Single-residue changes in a nanobody modelled against an Hsp90 ATPase activator homologue

The starting design was a 125-residue nanobody (VHH) that had no reliably defined position on its target, the Activator of Hsp90 ATPase homologue 1/2-like C-terminal domain-containing protein from Paracoccaceae. All structures and outcomes described here were computed, and none rests on a binding experiment.

Target sequence: MTPVEKTLLVPLHPDAAFDLFTAGMAAWWPLDSHSMTAQTAGGAAEDVTVEPFEGGRIYETMPNGATSDWATITDWTPGARLAFDWYVGRDPSQATQVSVTFLPEGNGTRVELVHDGFDRLPDGAQMRGNYHMGWDMVLGARYGGAARARAA

Starting nanobody sequence: EVQLLESGGGLVQPGGSLRLSCAASGRTSDIYAVGWFRQAPGKGREFVATIRISLYLLYYGDSVKGRFTISRDNSKNTAYLQMNSLRAEDTAVYYCAASDGPKSGLSLPERYDYWGQGTQVTVSS

A model of the two together, with the target as the first chain:
């Protein structure tokens, strides 16, 4: 099956777009609905952290101080590319792969997200379909909205 | 409005498997999450599993983790509960439920807006 591919133009230069996506993730990620904290007994995740290096984790911090890992970073190229093995709610051996590239375009950045690796999972076709829709909200609306707000 | 219809229940021996279905009809574009709950006679409703459709986030009750799998077929608006390694303790009426908005605390039954009528699962030894 083909990967999920999303493209978004944001009015930030590539360094700022990359920093918003990574260091700024807590500002736009829907922690009150799209987190393991929210999935379980309720509330919002307290925070999400992106460790800024290859091999680093992306993880949420819950109100009780516990953490839940979402991803392990496989490419950390500031201002240009982030890639990670994505396994939120799953064992890391069941990861899918996400890459995000930040390409200069005009006065802003073309952000390209590719999500692949679904063929390896027994429920991969359904998972792909859900992420096809889910990235429209998370990347398109939330990240895109935060980017436009910073540029204004 | 959304209507939910469970099917797939029945009688099974310990160690066996069943697959439950939860078919949604009506305004199915309003559905953000689907959950499975169960109720044994004389007991309260127990959380079994939930899927948040966006980003395909799954969560399972401790008593079923590793044995049950929730999934969804987007084209059929149908959620499934694959139940493996069934035990006598899994005997209950199983209910599916749907949330019509982005809510938190999806292990709680009061977060769900629509409920099916239930399907009986009996594990007898």
């Amino acid at each position: 099956m083909t990967p999920v591919e999303k493209t978004l133009l944001v009015p930030l230069h590539p360094d700022a777009a990359f920093d918003l996506f990574t260091a700024g993730m807590a500002a736009w990620w829907p922690l009150d609905s799209h987190s393991m904290t929210a999935q379980t007994a309720g509330g919002a995740a307290e925070d999400v952290t992106v460790e800024p290096f290859e091999g680093g984790r992306i993880y949420e911090t819950m109100p009780n101080g516990a953490t839940s890992d979402w991803a392990t970073i496989t490419d950390w190229t500031p201002g240009a590319r982030l890639a990670f093995d994505w396994y939120v709610g799953r064992d890391p051996s069941q990861a899918t792969q996400v890459s995000v590239t930040f390409l200069p375009e005009g006065n802003g950045t073309r952000v390209e997200l590719v999500h692949d690796g679904f063929d390896r999972l027994p429920d991969g076709a359904q998972m792909r379909g859900n992420y096809h829709m889910g990235w429209d909200m998370v990347l398109g609306a939330r990240y895109g909205g935060a980017a436009r707000a910073r540029a204004a | 409005e959304v209507q939910l219809l469970e099917s797939g229940g029945g009688l099974v021996q310990p160690g066996g498997s069943l697959r439950l279905s939860c078919a949604a009809s009506g305004r199915t574009s309003d559905i953000y999450a689907v959950g499975w709950f169960r109720q044994a006679p004389g007991k309260g409703r127990e959380f079994v599993a939930t899927i948040r459709i966006s980003l395909y986030l799954l969560y399972y009750g401790d008593s079923v983790k590793g044995r049950f799998t929730i999934s969804r077929d987007n084209s059929k608006n149908t959620a499934y509960l694959q139940m493996n390694s069934l035990r006598a303790e899994d005997t209950a009426v199983y209910y599916c439920a749907a949330s019509d908005g982005p809510k938190s605390g999806l292990s709680l039954p009061e977060r769900y807006d629509y409920w099916g009528q239930g399907t009986q699962v009996t594990v007898s030894s």

Residues are numbered sequentially along each chain, without an antibody numbering scheme. Each design made one change to the best nanobody so far, called the incumbent, and was compared with it.

Design 1. G105R, in CDR3, left predicted affinity about the same. Replacing a flexible glycine with a long, positively charged side chain did not settle the nanobody on the target, and neither version offered dependable contacts to interpret. The starting design remained the incumbent.

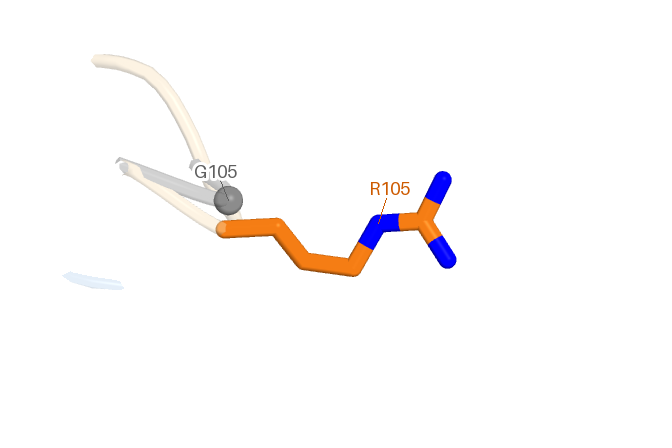
Close-up of G105R with the old binder laid onto the new pose, the old side chain in gray and the new in orange; target residues, blue in close-ups, are too distant to be drawn. Each close-up shows one of several predicted models, with close polar atoms joined by dashes; the text counts only contacts that most of the models share.

Design 2. L55F, in CDR2, produced a large predicted gain. The nanobody now adopted a well-defined pose, with F55 against target loop residues W29 and H34, strand residue W86, and helix residues Y131, G134, W135 and V138. Its backbone also hydrogen-bonded to target Y131. This pocket is rich in aromatic rings, and a broad, flat phenyl group probably filled it well enough to anchor the loop. This design became the incumbent.

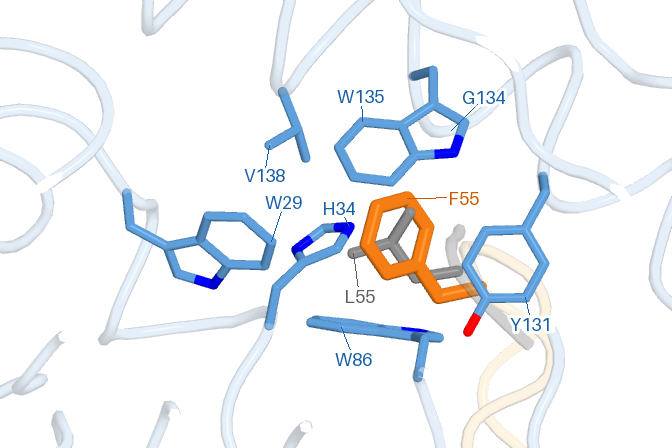
Close-up of L55F with target W29, H34, W86, Y131, G134, W135 and V138.

Design 3. L57N, also in CDR2, was strongly disfavored by the calculation. L57 had rested against target V88 and hydrogen-bonded through its backbone to target Q39, whereas with asparagine the pose became uncertain. A polar amide is a poor partner for valine, so the loss of nonpolar contact was a plausible cause. L57 was kept.

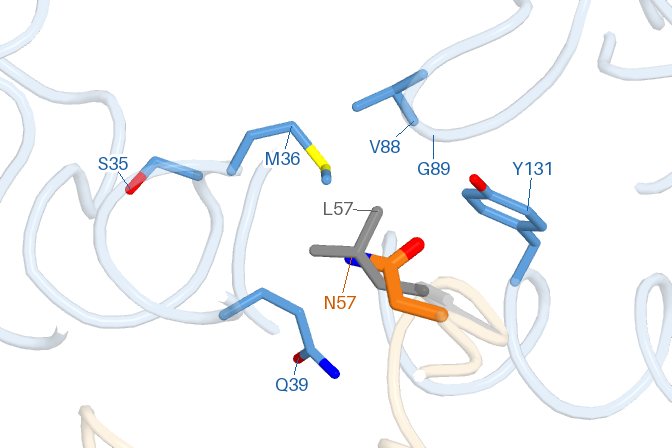
Close-up of L57N with target S35, M36, Q39, V88, G89 and Y131.

Design 4. L57I made no appreciable difference to predicted affinity. Isoleucine preserved the backbone hydrogen bond to target Q39, and its side chain lay against Q39 instead of V88. Taken with the asparagine result, this suggested that hydrophobic character mattered more here than exact shape or the V88 contact itself. The incumbent was unchanged.

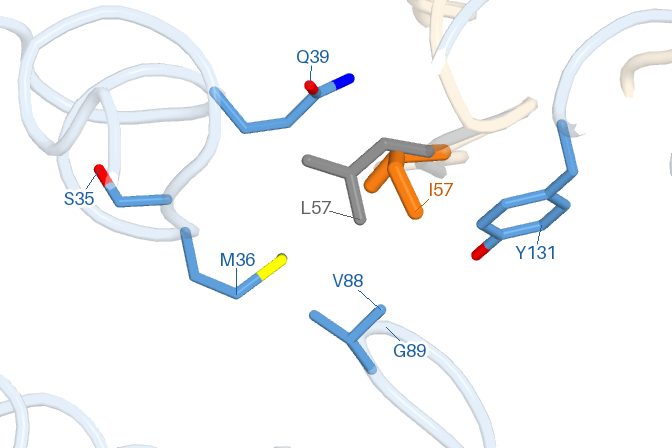
Close-up of L57I with target S35, M36, Q39, V88, G89 and Y131.

Design 5. Y32D, in CDR1, was predicted to stabilize the complex substantially. Y32 had only grazed target S33, and the aspartate made no persistent target contact, so direct interactions did not explain the gain. Elsewhere, binder L57 acquired contact with target H34. In CDR3, L106 switched its backbone pairing from target Q39 to A38, S107 paired with the Q39 backbone, and S104 lost a hydrogen bond to the backbone of target G43. Removing the bulky ring, or adding the charge, may have let the loops seat differently. This design, carrying both L55F and Y32D, became the incumbent.

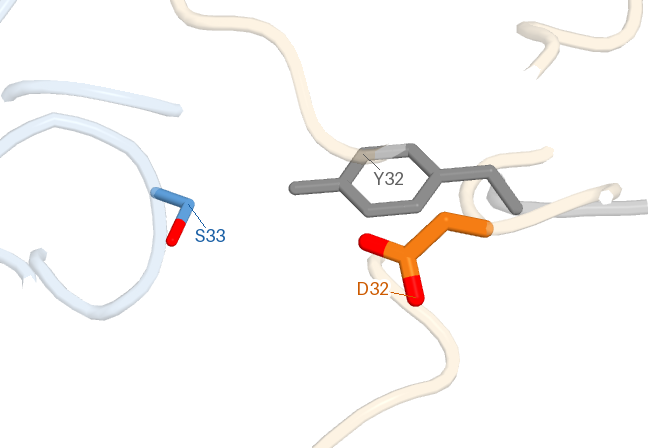
Close-up of Y32D with target S33.

Design 6. F55L, which restored the original CDR2 leucine while retaining D32, gave a large predicted loss. Leucine still touched target W29, H34, Y131 and G134 and kept the backbone hydrogen bond to Y131, but it no longer reached W86, W135 or V138. The smaller, branched side chain appeared to occupy only part of the pocket, and D32 did not make up for this. F55 was retained.

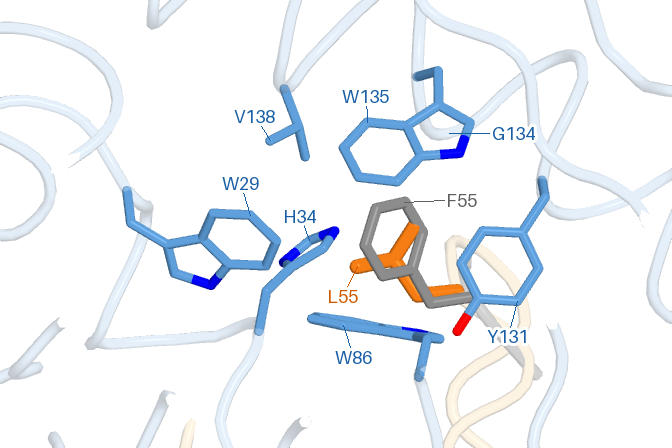
Close-up of F55L with target W29, H34, W86, Y131, G134, W135 and V138.

Design 7. With R52N, in CDR2, predicted affinity was much lower. R52 had lain against target S33 and hydrogen-bonded to both the S33 backbone and Q39, while the asparagine variant could not be placed reliably. Asparagine can also donate hydrogen bonds, but it is uncharged and was probably too short to bridge these partners. R52 stayed.

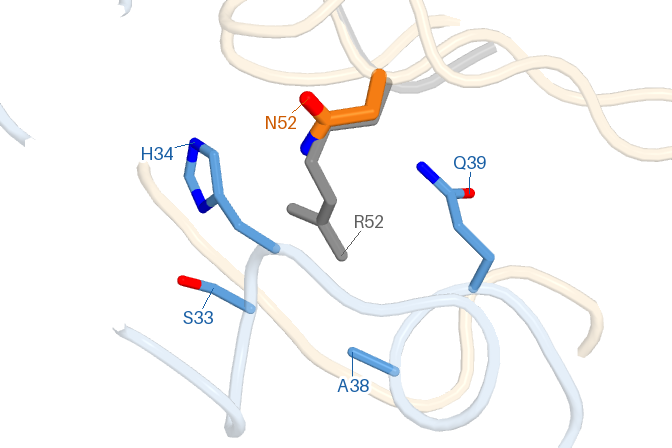
Close-up of R52N with target S33, H34, A38 and Q39.

Design 8. I53Y, in CDR2, was neither favored nor disfavored by the calculation. Both residues engaged the target only through a hydrogen bond from their backbone to N130. Because that bond needs no particular side chain, the larger ring apparently had nothing to add. The incumbent stood.

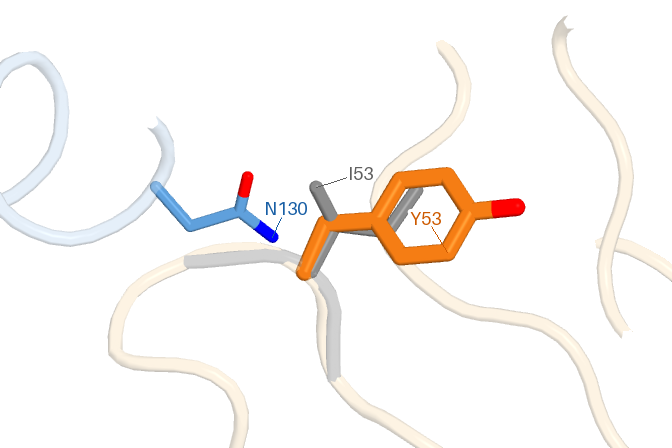
Close-up of I53Y with target N130.

Design 9. S107P, in CDR3, was predicted to destabilize the complex markedly. Serine had paired backbone to backbone with target Q39, touched T40 and hydrogen-bonded to the backbone of A41. Proline kept only the T40 contact. Binder G105 also lost its backbone pairing with T40, while L57 and Y59 lost contact with target H34 and Q39, respectively. New interactions of binder S104 with target G42 and G43 did not compensate. Proline has neither a backbone NH nor a hydroxyl and restricts the chain, which probably disrupted the pairing along this stretch. The change was discarded.

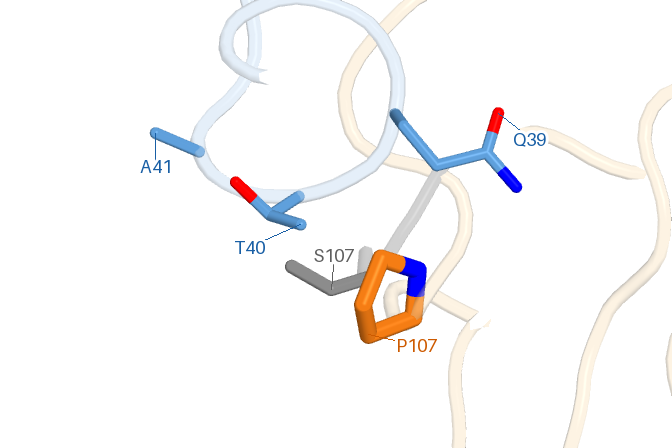
Close-up of S107P with target Q39, T40 and A41.

Design 10. Y56R, in CDR2, brought no clear predicted gain or loss. Tyrosine had hydrogen-bonded to target D123 and lain against D123, Q126, M127 and N130. Arginine formed a salt bridge with D123, kept contact with the other three and added a hydrogen bond to N130. Binder L57 and S104 also picked up contacts with target Q39 and D32, respectively. Both side chains can lie along a helix and present a donor to aspartate, which may explain why they were interchangeable despite the added charge pair. Y56 was kept.

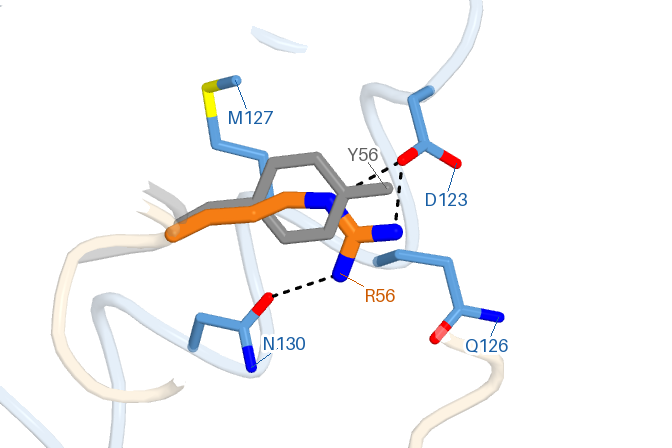
Close-up of Y56R with target D123, Q126, M127 and N130.

Design 11. F55D, at the CDR2 pocket position, led to a large predicted loss. The aromatic and aliphatic contacts of F55 gave way to a model without a dependable pose. Aspartate is too small to fill the pocket, and burying its charge among largely nonpolar residues would be expected to carry a heavy desolvation cost. The incumbent was retained.

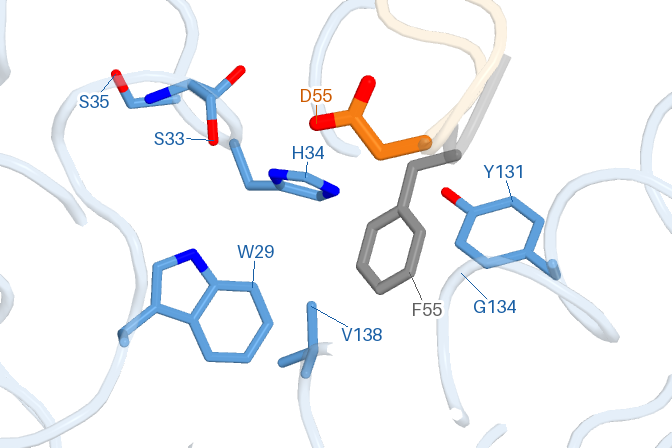
Close-up of F55D, with the variant laid onto the earlier design's pose, showing target W29, S33, H34, S35, Y131, G134 and V138.

Design 12. F55Y was heavily disfavored by the calculation. Tyrosine retained target W29, H34, W86 and Y131, including the backbone hydrogen bond, but exchanged G134, W135 and V138 for V88. Binder R52 lost its hydrogen bond to target Q39, and S54 and L57 no longer lay against target H34. L57 instead touched M36 and Q39, and binder L106 paired with the T40 backbone. The added hydroxyl probably did not fit the pocket, displacing the ring and its neighbors, so aromaticity alone seemed insufficient. F55 stayed.

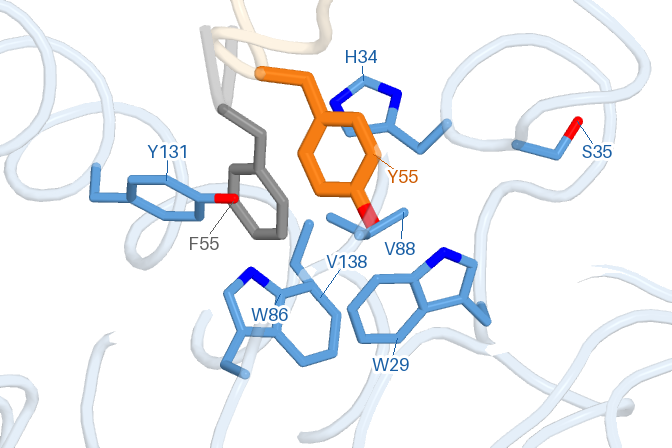
Close-up of F55Y with target W29, H34, S35, W86, V88, Y131 and V138.

Design 13. S54N, in CDR2, lowered predicted affinity, though less severely than the preceding losses. Asparagine both touched and hydrogen-bonded to target H34, as serine had, and binder L106 gained a backbone pairing with target T40. These contacts did not account for the loss, although the larger amide may have fitted less comfortably beside the pocket. S54 was kept.

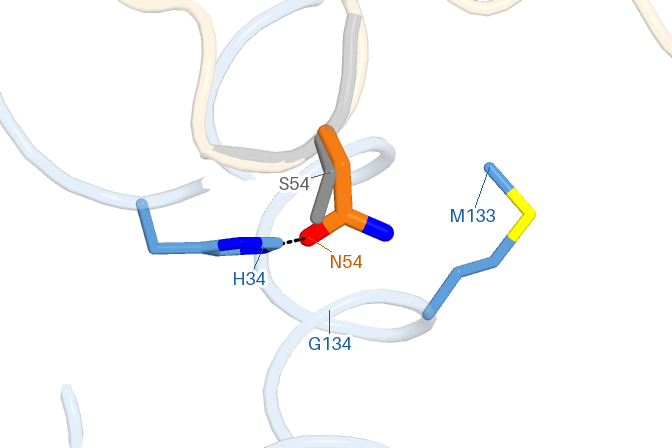
Close-up of S54N with target H34, M133 and G134.

Design 14. K103Y, in CDR3, was predicted to destabilize the complex considerably. Lysine had only brushed target D32 and A38, and tyrosine only A38, but the surrounding contacts shifted. Binder G105 lost its backbone pairing with target T40, L106 moved its pairing from A38 back to Q39, and R52 lost its hydrogen bond to Q39. Binder S104 gained contact with target G42, and S107 a hydrogen bond to the T40 backbone. The effect was probably indirect, through the seating of CDR3, though removing a positive charge near target D32 may have contributed. The change was not carried forward.

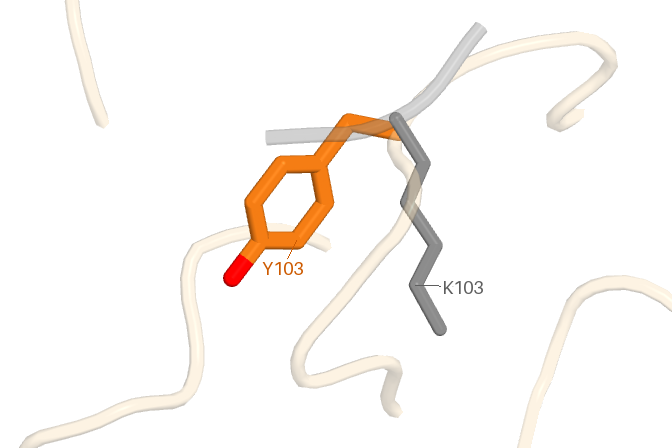
Close-up of K103Y, with no target residue near enough to be drawn.

Design 15. For F55M, in CDR2, predicted affinity was far lower. Methionine kept the backbone hydrogen bond to target Y131, but its side chain touched only H34 and V88. As with tyrosine, binder R52 lost its bond to target Q39, S54 and L57 lost contact with H34, and L57 moved against M36 and Q39. A flexible hydrophobic chain apparently could not reproduce the fit of the rigid phenyl ring. F55 was again retained.

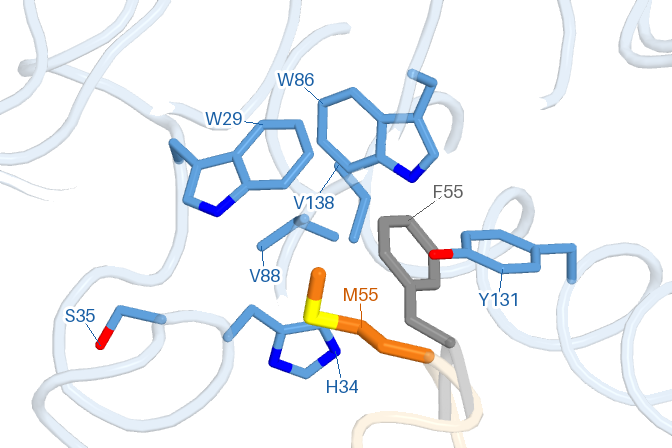
Close-up of F55M with target W29, H34, S35, W86, V88, Y131 and V138.

Design 16. I53V, in CDR2, left the predicted stability of the complex essentially unchanged. Valine preserved the backbone hydrogen bond to target N130 and added no contact. Since a smaller and a larger side chain had both been tolerated, this position appeared to contribute mainly through its backbone. The incumbent stood.

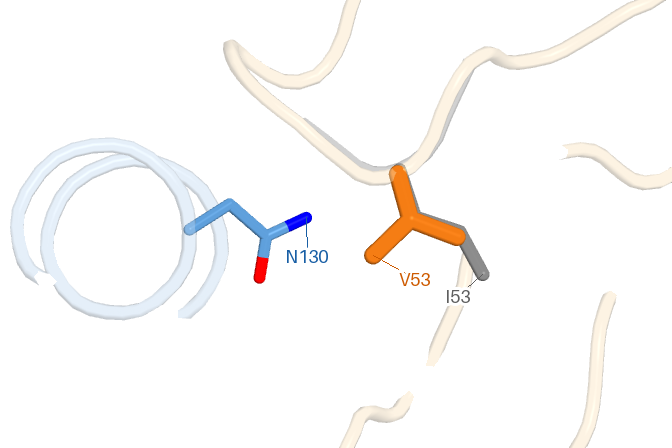
Close-up of I53V with target N130.

Design 17. L108V, in CDR3, had little effect on predicted affinity. Valine touched target A41 as leucine had, and binder L106 gained a backbone pairing with target T40 without evident benefit. The small methyl group of A41 was presumably served equally well by either aliphatic side chain. L108 was kept.

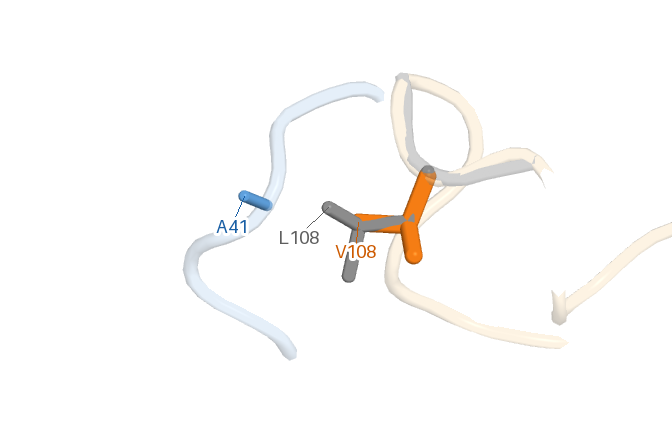
Close-up of L108V with target A41.

The best nanobody overall was design 5, which carried Y32D and L55F. It had a well-defined modelled interface and much higher predicted affinity than the starting design.

Final nanobody sequence: EVQLLESGGGLVQPGGSLRLSCAASGRTSDIDAVGWFRQAPGKGREFVATIRISFYLLYYGDSVKGRFTISRDNSKNTAYLQMNSLRAEDTAVYYCAASDGPKSGLSLPERYDYWGQGTQVTVSS

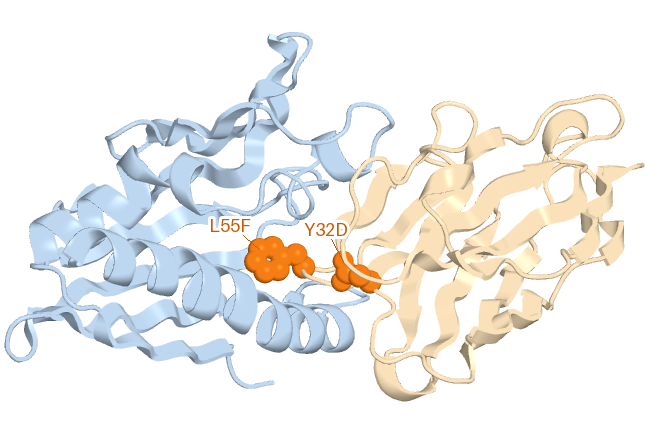
The whole final complex, with the target in pale blue, the binder in pale orange and the side chains that differ from the start as orange spheres.

Against this target, the predictions favored a CDR2 anchored by phenylalanine at position 55, in the pocket formed by target W29, H34, W86, Y131, G134, W135 and V138. Leucine, methionine, tyrosine and aspartate were all much poorer there. Around this anchor they favored a long hydrogen-bond donor at 52 (arginine), a small polar residue at 54 (serine) and a branched hydrophobic residue at 57 (leucine or isoleucine), with asparagine disfavored at all three. Position 56 accepted tyrosine or arginine facing target D123, while 53 and 108 tolerated the substitutions tried. Binder T50 and Y59 also touched target Q39, and framework N74 hydrogen-bonded to target Q126 and N130, but these positions were not varied.

The other main part of the modelled interface was the backbone pairing of CDR3 residues 105 to 107 with target A38 to T40. The predictions favored preserving it, with serine rather than proline at 107, and with lysine rather than tyrosine at 103 and aspartate rather than tyrosine at 32, although those last two positions had little direct contact with the target.